Scientist: A loop tyrosine stands out in the mostly helical site on this HPt domain-containing protein from a Planctomycetota bacterium.

The target sequence: MRAPAYRTLQGHIMRELIHPQTLQQLIDAVGIESTHEIADALKQTLIDFRDALPNMNAEEMGKRAHALKGSTSYLGTEALQQRAIAADTAHKDGDEALMREQLQALAALVDPSLAALDQALKDNSPP

The starting nanobody: DVQLQASGGGSVQAGGSLRLSCVASQNIDFFLNLGWYRQVPGSQRERVALISPFSTRYAGSVEGRFTISRDNAKNSIYLQMNNLKPEDSAVYYCRALGPRIYWGQGTQVTVSS

Predicted complex (target, then binder):
């Protein structure tokens, strides 16, 4: 078994940020117009989370990690979801330092993930 | 599937108060937001109030008079409506936004002069 070969180029980073099949499944289920409304709400949620994170205590972080695990699954924001899952697991394991680290990493991925989501919505809106 | 059950509508004189309730069939922490919308005949539904884990937002016409809140243990959101005016008369709907857009059934609010 070989380690995956990573190309750190923009296209490779975009695939890690967005899972296109998950996004397409949402578009198929609710239509492109409703998908944009859900995407806008997720963007606001992530911005609010990032802005609140410096002032959260550990209990708040744990609640937010668990909720973000769910909400980052809707649109294929896979890198965000991976961080939320890791933070939620760390919280359940009592590892506060790892939880904080994972939530800080999640916050740092917000802007690139939102940009990738916008691009994926353009690419996955075929005739 | 997510179900939302709204209640608490009724008739009240201007200046009075009502409290609307909306119970979700699942944990509300996983929605991106929940809120209350209202509709008068012949108009589109308009946003009244939204609540998320971090913030609340209100239509300008109700700010200072209405308060949205949540009780996670009961999977519920509420709309406390104070100092009601005749122009608040409408059918009120709760809405949850998640992997889909979910609507509750309407509850009528009637405010008489």
């Amino acid at each position: 078994m070989r380690a995956p070969a990573y190309r750190t180029l923009q296209g490779h980073i975009m695939r890690e940020l967005i899972h296109p099949q998950t996004l397409q499944q949402l578009i198929d289920a609710v239509g492109i117009e409703s998908t944009h409304e859900i995407a806008d709400a997720l963007k606001q949620t992530l911005i609010d989370f990032r802005d609140a994170l410096p002032n959260m205590n550990a209990e708040e972080m744990g609640k937010r990690a668990h909720a973000l695990k769910g909400s980052t699954s809707y649109l294929g924001t896979e890198a965000l979801q991976q961080r939320a899952i890791a933070a939620d697991t760390a919280h359940k394991d009592g590892d506060e330092a790892l939880m904080r680290e994972q939530l800080q990493a999640l916050a740092a991925l917000v802007d690139p993930s939102l940009a990738a989501l916008d691009q994926a919505l353009k690419d996955n809106s075929p005739p | 599937d997510v179900q939302l059950q709204a209640s608490g509508g009724g008739s009240v004189q201007a200046g009075g108060s009502l409290r609307l309730s909306c119970v979700a069939s699942q944990n509300i922490d996983f929605f991106l937001n929940l809120g209350w919308y209202r509709q008068v005949p012949g108009s589109q539904r308009e946003r009244v109030a939204l609540i998320s884990p971090f913030s609340t937002r209100y239509a300008g016409s109700v700010e200072g008079r209405f308060t949205i809140s949540r009780d996670n243990a009961k999977n519920s959101i509420y709309l406390q409506m104070n100092n009601l005016k005749p122009e608040d008369s409408a059918v009120y709907y709760c809405r949850a936004l998640g992997p889909r857009i979910y609507w509750g059934q309407g509850t009528q609010v009637t405010v008489s002069s």

Colleague: That tyrosine is the target's Y74, numbering sequentially along each chain. Every structure and binding effect here is computed, not measured. Each variant carries swaps in the binder and is compared with the incumbent, the best design so far.

Scientist: Is binding preserved, improved or reduced following L32I with P99Y?

Colleague: Greatly reduced, in the prediction. In CDR1, L32 rests against target A41, L42 and Y74, and CDR3's P99 also meets Y74. The variant has no reliable pose, so contacts can't tell us which swap matters.

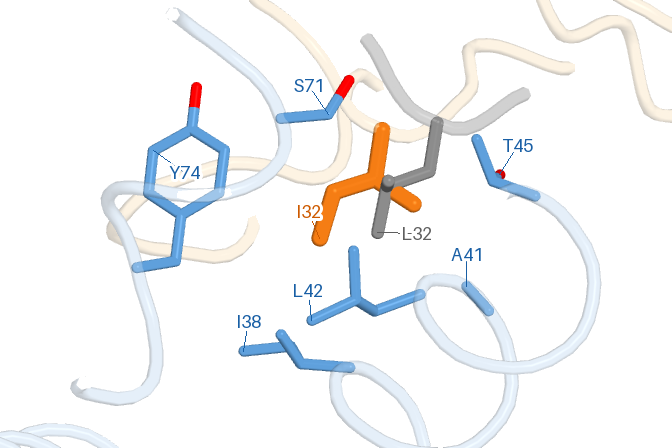
L32I near target A41, L42 and Y74, with the old side chain gray, the new one orange and target residues blue. Dashes in these pictures mark polar contacts in a single prediction; the description keeps to bonds found in a majority of the models.

Scientist: Does F30S with L32W do anything to binding?

Colleague: Yes, it's predicted to weaken it sharply. Binder F30 lies against target G70 and hydrogen-bonds to Y74 through backbone. Serine may leave a gap and tryptophan may crowd its neighbours, but no convincing pose emerges to check.

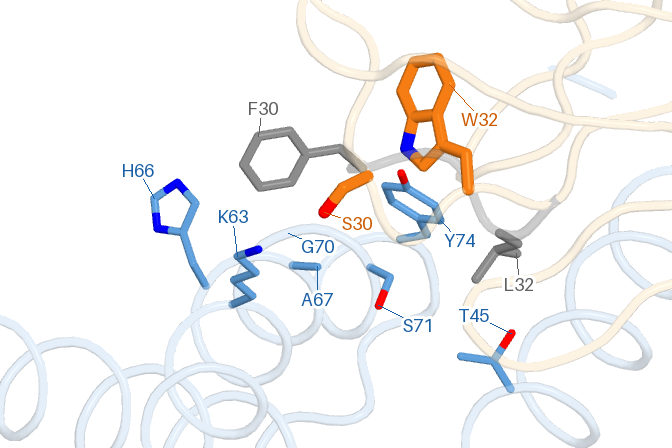
F30S and L32W, laid onto the earlier pose, near target G70, S71 and Y74.

Scientist: What does P99Q do to the strength of the complex?

Colleague: Weakens it, as modelled. Glutamine still meets target Y74, and binder L32 even gains target I38, so the contacts don't explain it. Proline's rigid ring may help shape CDR3.

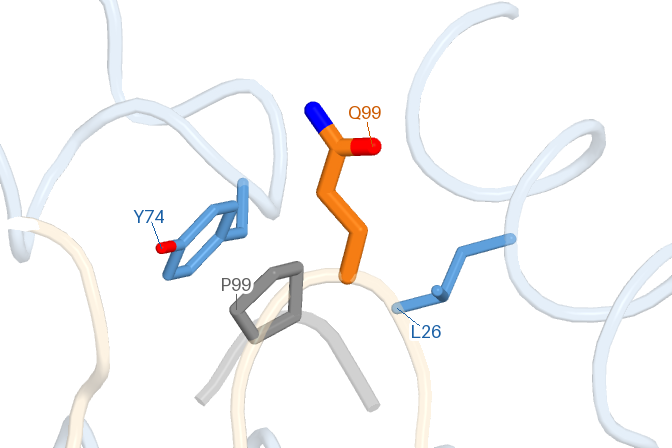
P99Q with target L26 and Y74.

Scientist: Is L32I with R95K favourable or unfavourable?

Colleague: Favourable, by prediction, so this becomes the incumbent. Isoleucine keeps leucine's partners and adds target I38 and S71, while lysine in CDR3 preserves the salt bridge to target E37. In CDR2, P53 gains a backbone hydrogen bond to target R64 and contact with A67, and F54 reaches target T45. Neither swap earns sole credit, though P99Y now looks the likelier trouble in the first variant.

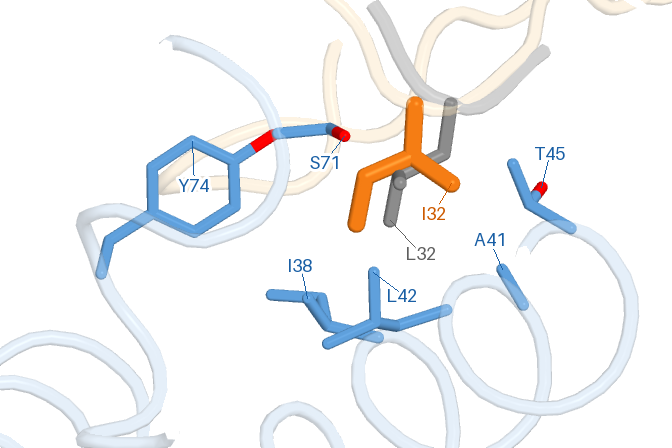
L32I among target I38, A41, L42, S71 and Y74.

Scientist: Is the R57G, G98N variant predicted to strengthen or weaken binding?

Colleague: Predicted to weaken it greatly. CDR2's R57 lies along target Q44 and forms a salt bridge with D48, which glycine cannot do. In CDR3, G98 grazes target I38 and Y74, while asparagine finds no lasting partner. The binder shifts, and its I32 loses target A41 and L42.

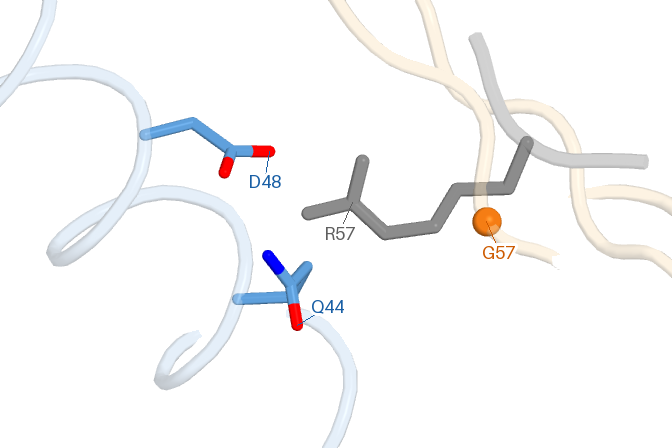
R57G with target Q44 and D48.

Scientist: Would L97T with I101N bind weaker than the incumbent, or stronger?

Colleague: Much weaker, the prediction says, with no dependable pose. In CDR3, L97 leans on target E37, and I101 on S34 and I38. Making both polar plausibly removes nonpolar cover from that helix.

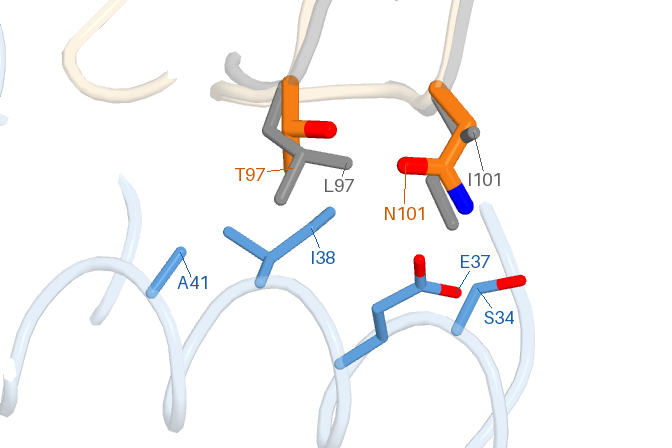
L97T and I101N, laid onto the earlier pose, near target S34, E37 and I38.

Scientist: Does S52Y preserve, improve or reduce binding?

Colleague: It reduces predicted binding. This CDR2 serine only brushes target T45. Tyrosine reaches target A41 and Q44, but binder P53 loses its hydrogen bond to R64 and its contact with A67, and binder F54 loses T45. The bulky ring probably unsettles the loop.

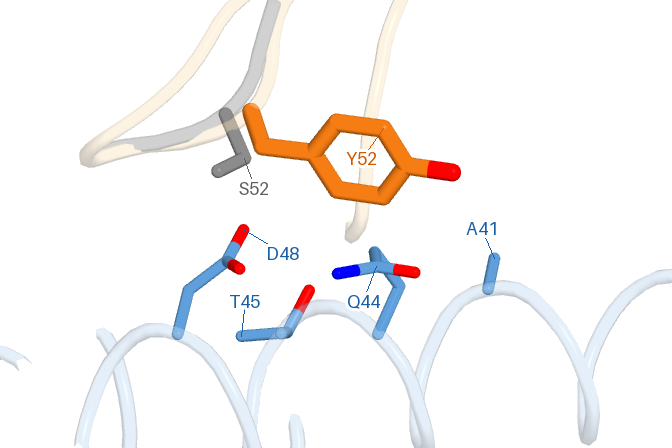
S52Y near target A41, Q44 and T45.

Scientist: Does P53S with F54L change binding at all?

Colleague: Yes, modelled binding weakens. F54 nestles among target T45, D48, F49, M56, R64 and L68, whereas leucine meets only D48, A52 and R64, suggesting it underfills the pocket. Serine loses proline's hydrogen bond to target R64, and binder R57's salt bridge goes too.

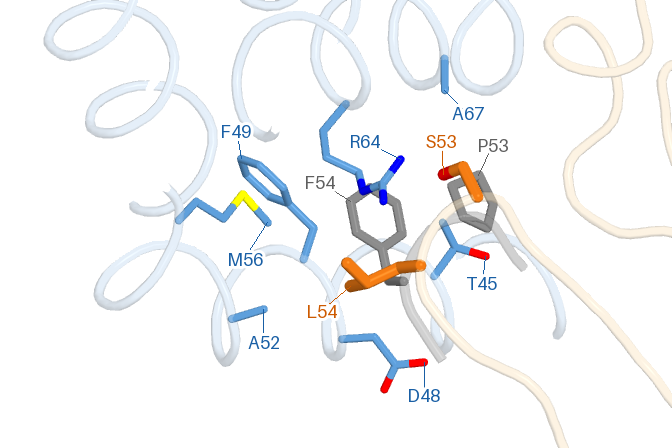
P53S and F54L near target D48, F49, M56 and R64.

Scientist: What does S52N do to the complex?

Colleague: Strengthens it greatly, as computed, making a new incumbent. Where serine hardly reaches, asparagine sits against target T45 and hydrogen-bonds to both T45 and D48, although binder S55 gives up its own bond to D48. The amide seems long enough to reach these polar partners without tyrosine's bulk.

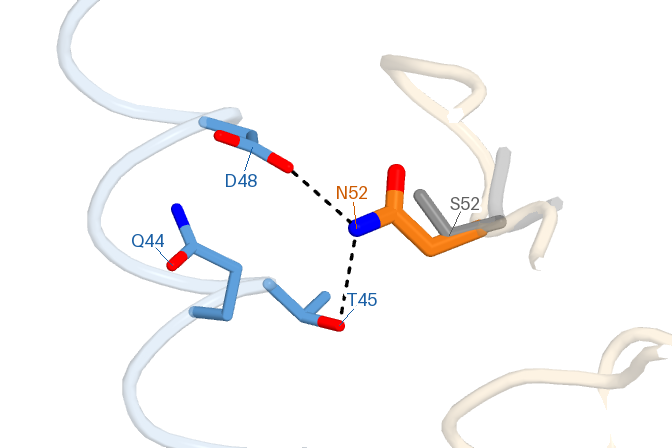
S52N with target Q44, T45 and D48.

Scientist: Tell me whether I32V with L34M is favourable or unfavourable.

Colleague: Favourable in the prediction, and both carry forward. Valine keeps isoleucine's contacts with target A41, L42, S71 and Y74, and adds backbone hydrogen bonds to T45 and Y74. Binder F30 also settles against target G70. A smaller side chain may let CDR1 sit closer. Binder position 34 has no steady target contact either way, but it could contribute indirectly.

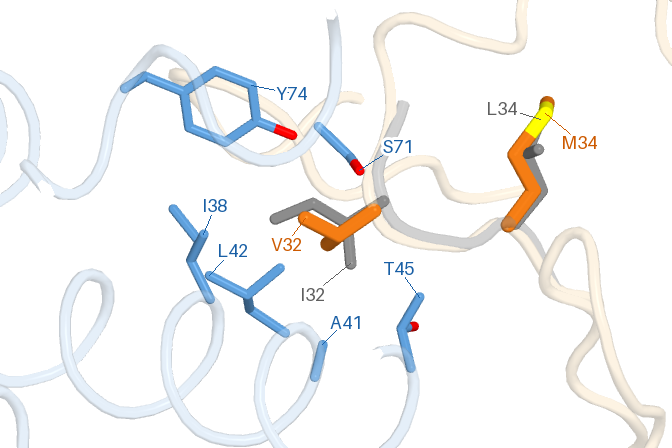
I32V and L34M, with target A41, L42, T45 and Y74.

Scientist: Is D29N with F54H expected to strengthen or weaken binding?

Colleague: Expected to weaken it severely. Histidine keeps only target T45 from phenylalanine's whole pocket, perhaps being too polar for F49, M56 and L68. In CDR1, asparagine loses D29's contact with target A67, and binder V32 loses L42 and its hydrogen bond to T45.

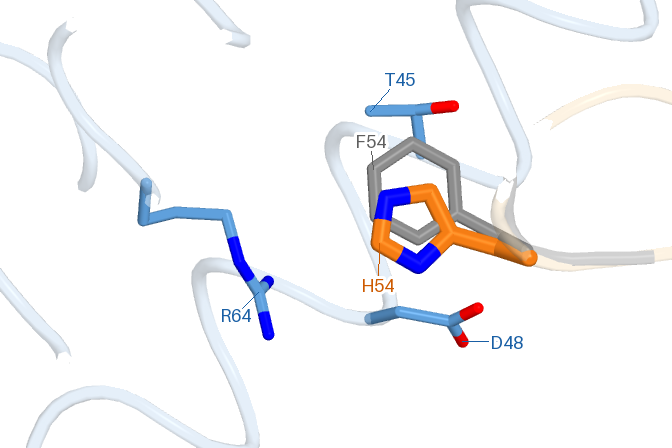
F54H, with the old binder laid onto the new pose, near target T45, D48 and R64.

Scientist: Would F30S with G98F bind weaker or stronger?

Colleague: Far weaker, by prediction, and no trustworthy pose appears. Serine removes the ring covering target G70 and Y74, while phenylalanine adds bulk where glycine skims target I38 and Y74. Both F30S variants fare badly, but each includes a second swap.

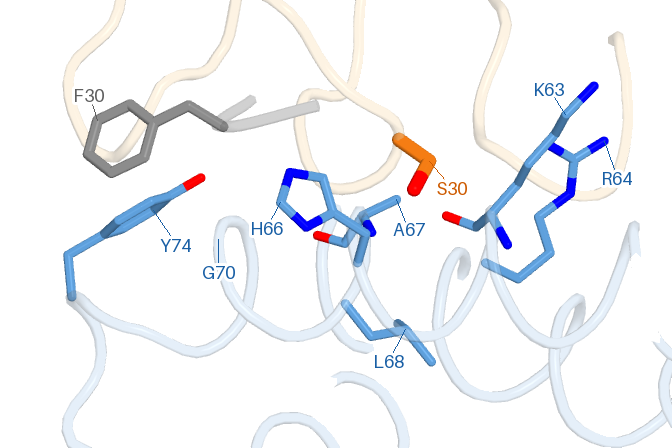
F30S, laid onto the earlier pose, near target A67, G70 and Y74.

Scientist: After V32L with I101V, is binding preserved, improved or reduced?

Colleague: Reduced, as modelled. Leucine adds target I38 but loses valine's backbone hydrogen bond to Y74, and the shorter V101 drops target S34. Binder D29, F30 and N52 also lose packing contacts, so the extra reach may come at the expense of fit.

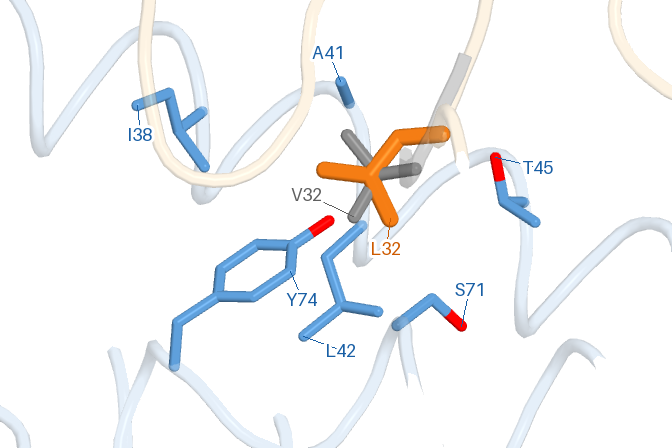
V32L among target I38, A41, T45 and Y74.

Scientist: Does P53G do anything to binding?

Colleague: Yes, it's predicted to weaken it. Proline rests on target R64 and makes a backbone hydrogen bond there, while glycine scarcely reaches it. Binder S55 regains its bond to target D48, but the added flexibility probably costs more.

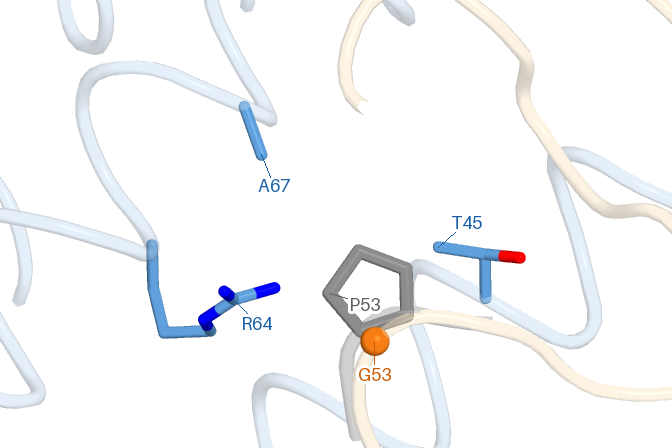
P53G near target T45, R64 and A67.

Scientist: What do F54M and S55T together do to the complex's strength?

Colleague: Weaken it drastically in the prediction, leaving no credible pose. Flexible methionine may not fill the pocket as a flat ring does, and threonine adds a methyl where serine meets target D48. Their effects can't be separated.

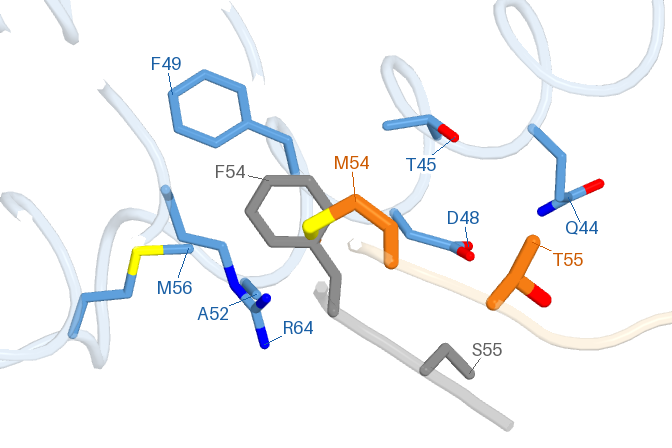
F54M and S55T, laid onto the earlier pose, near target D48, F49, M56 and R64.

Scientist: Is F30Y favourable or unfavourable?

Colleague: Neither; predicted binding is about the same, so the incumbent stays. Tyrosine keeps the contacts with target G70 and Y74, including the backbone hydrogen bond. Its hydroxyl seems tolerated without adding anything.

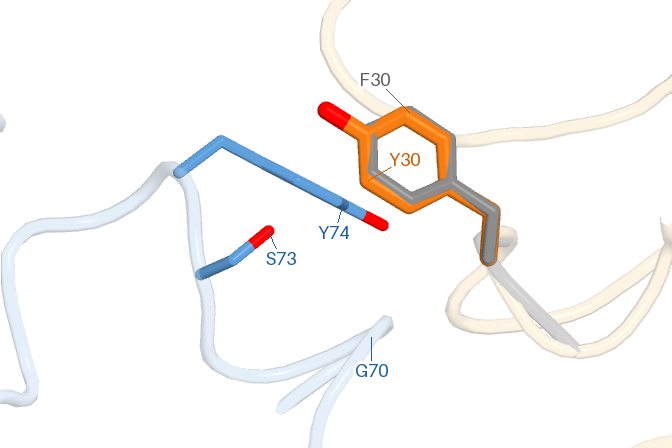
F30Y with target G70, S73 and Y74.

Scientist: Which design comes out best overall?

Colleague: The one carrying L32V, L34M, S52N and R95K relative to the start. It has a confidently modelled interface and far better predicted binding.

Its sequence: DVQLQASGGGSVQAGGSLRLSCVASQNIDFFVNMGWYRQVPGSQRERVALINPFSTRYAGSVEGRFTISRDNAKNSIYLQMNNLKPEDSAVYYCKALGPRIYWGQGTQVTVSS

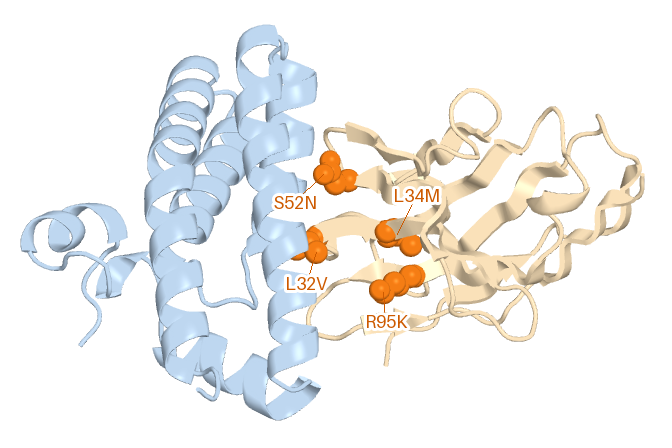
The whole final complex, target pale blue and binder pale orange, with side chains that differ from the start as orange spheres.

Scientist: So what does this target want from a binder?

Colleague: In CDR1, the predictions favor an aromatic ring at 30 over target G70 and Y74, and a compact branched residue at 32 against target A41 and L42. In CDR2, they favor asparagine at 52 for target T45 and D48, proline at 53 against target R64, and phenylalanine at 54 in the pocket by target F49, M56 and L68. Positive charges at binder 57 and 95 pair with target D48 and E37. In CDR3, they favor proline at 99 and nonpolar side chains at 97 and 101.

Avoid a bulky ring at binder 52, and avoid replacing either proline. Paired swaps give less certain warnings against replacing F54 or G98, shrinking F30, enlarging position 32, removing R57's charge, or making 97 and 101 polar.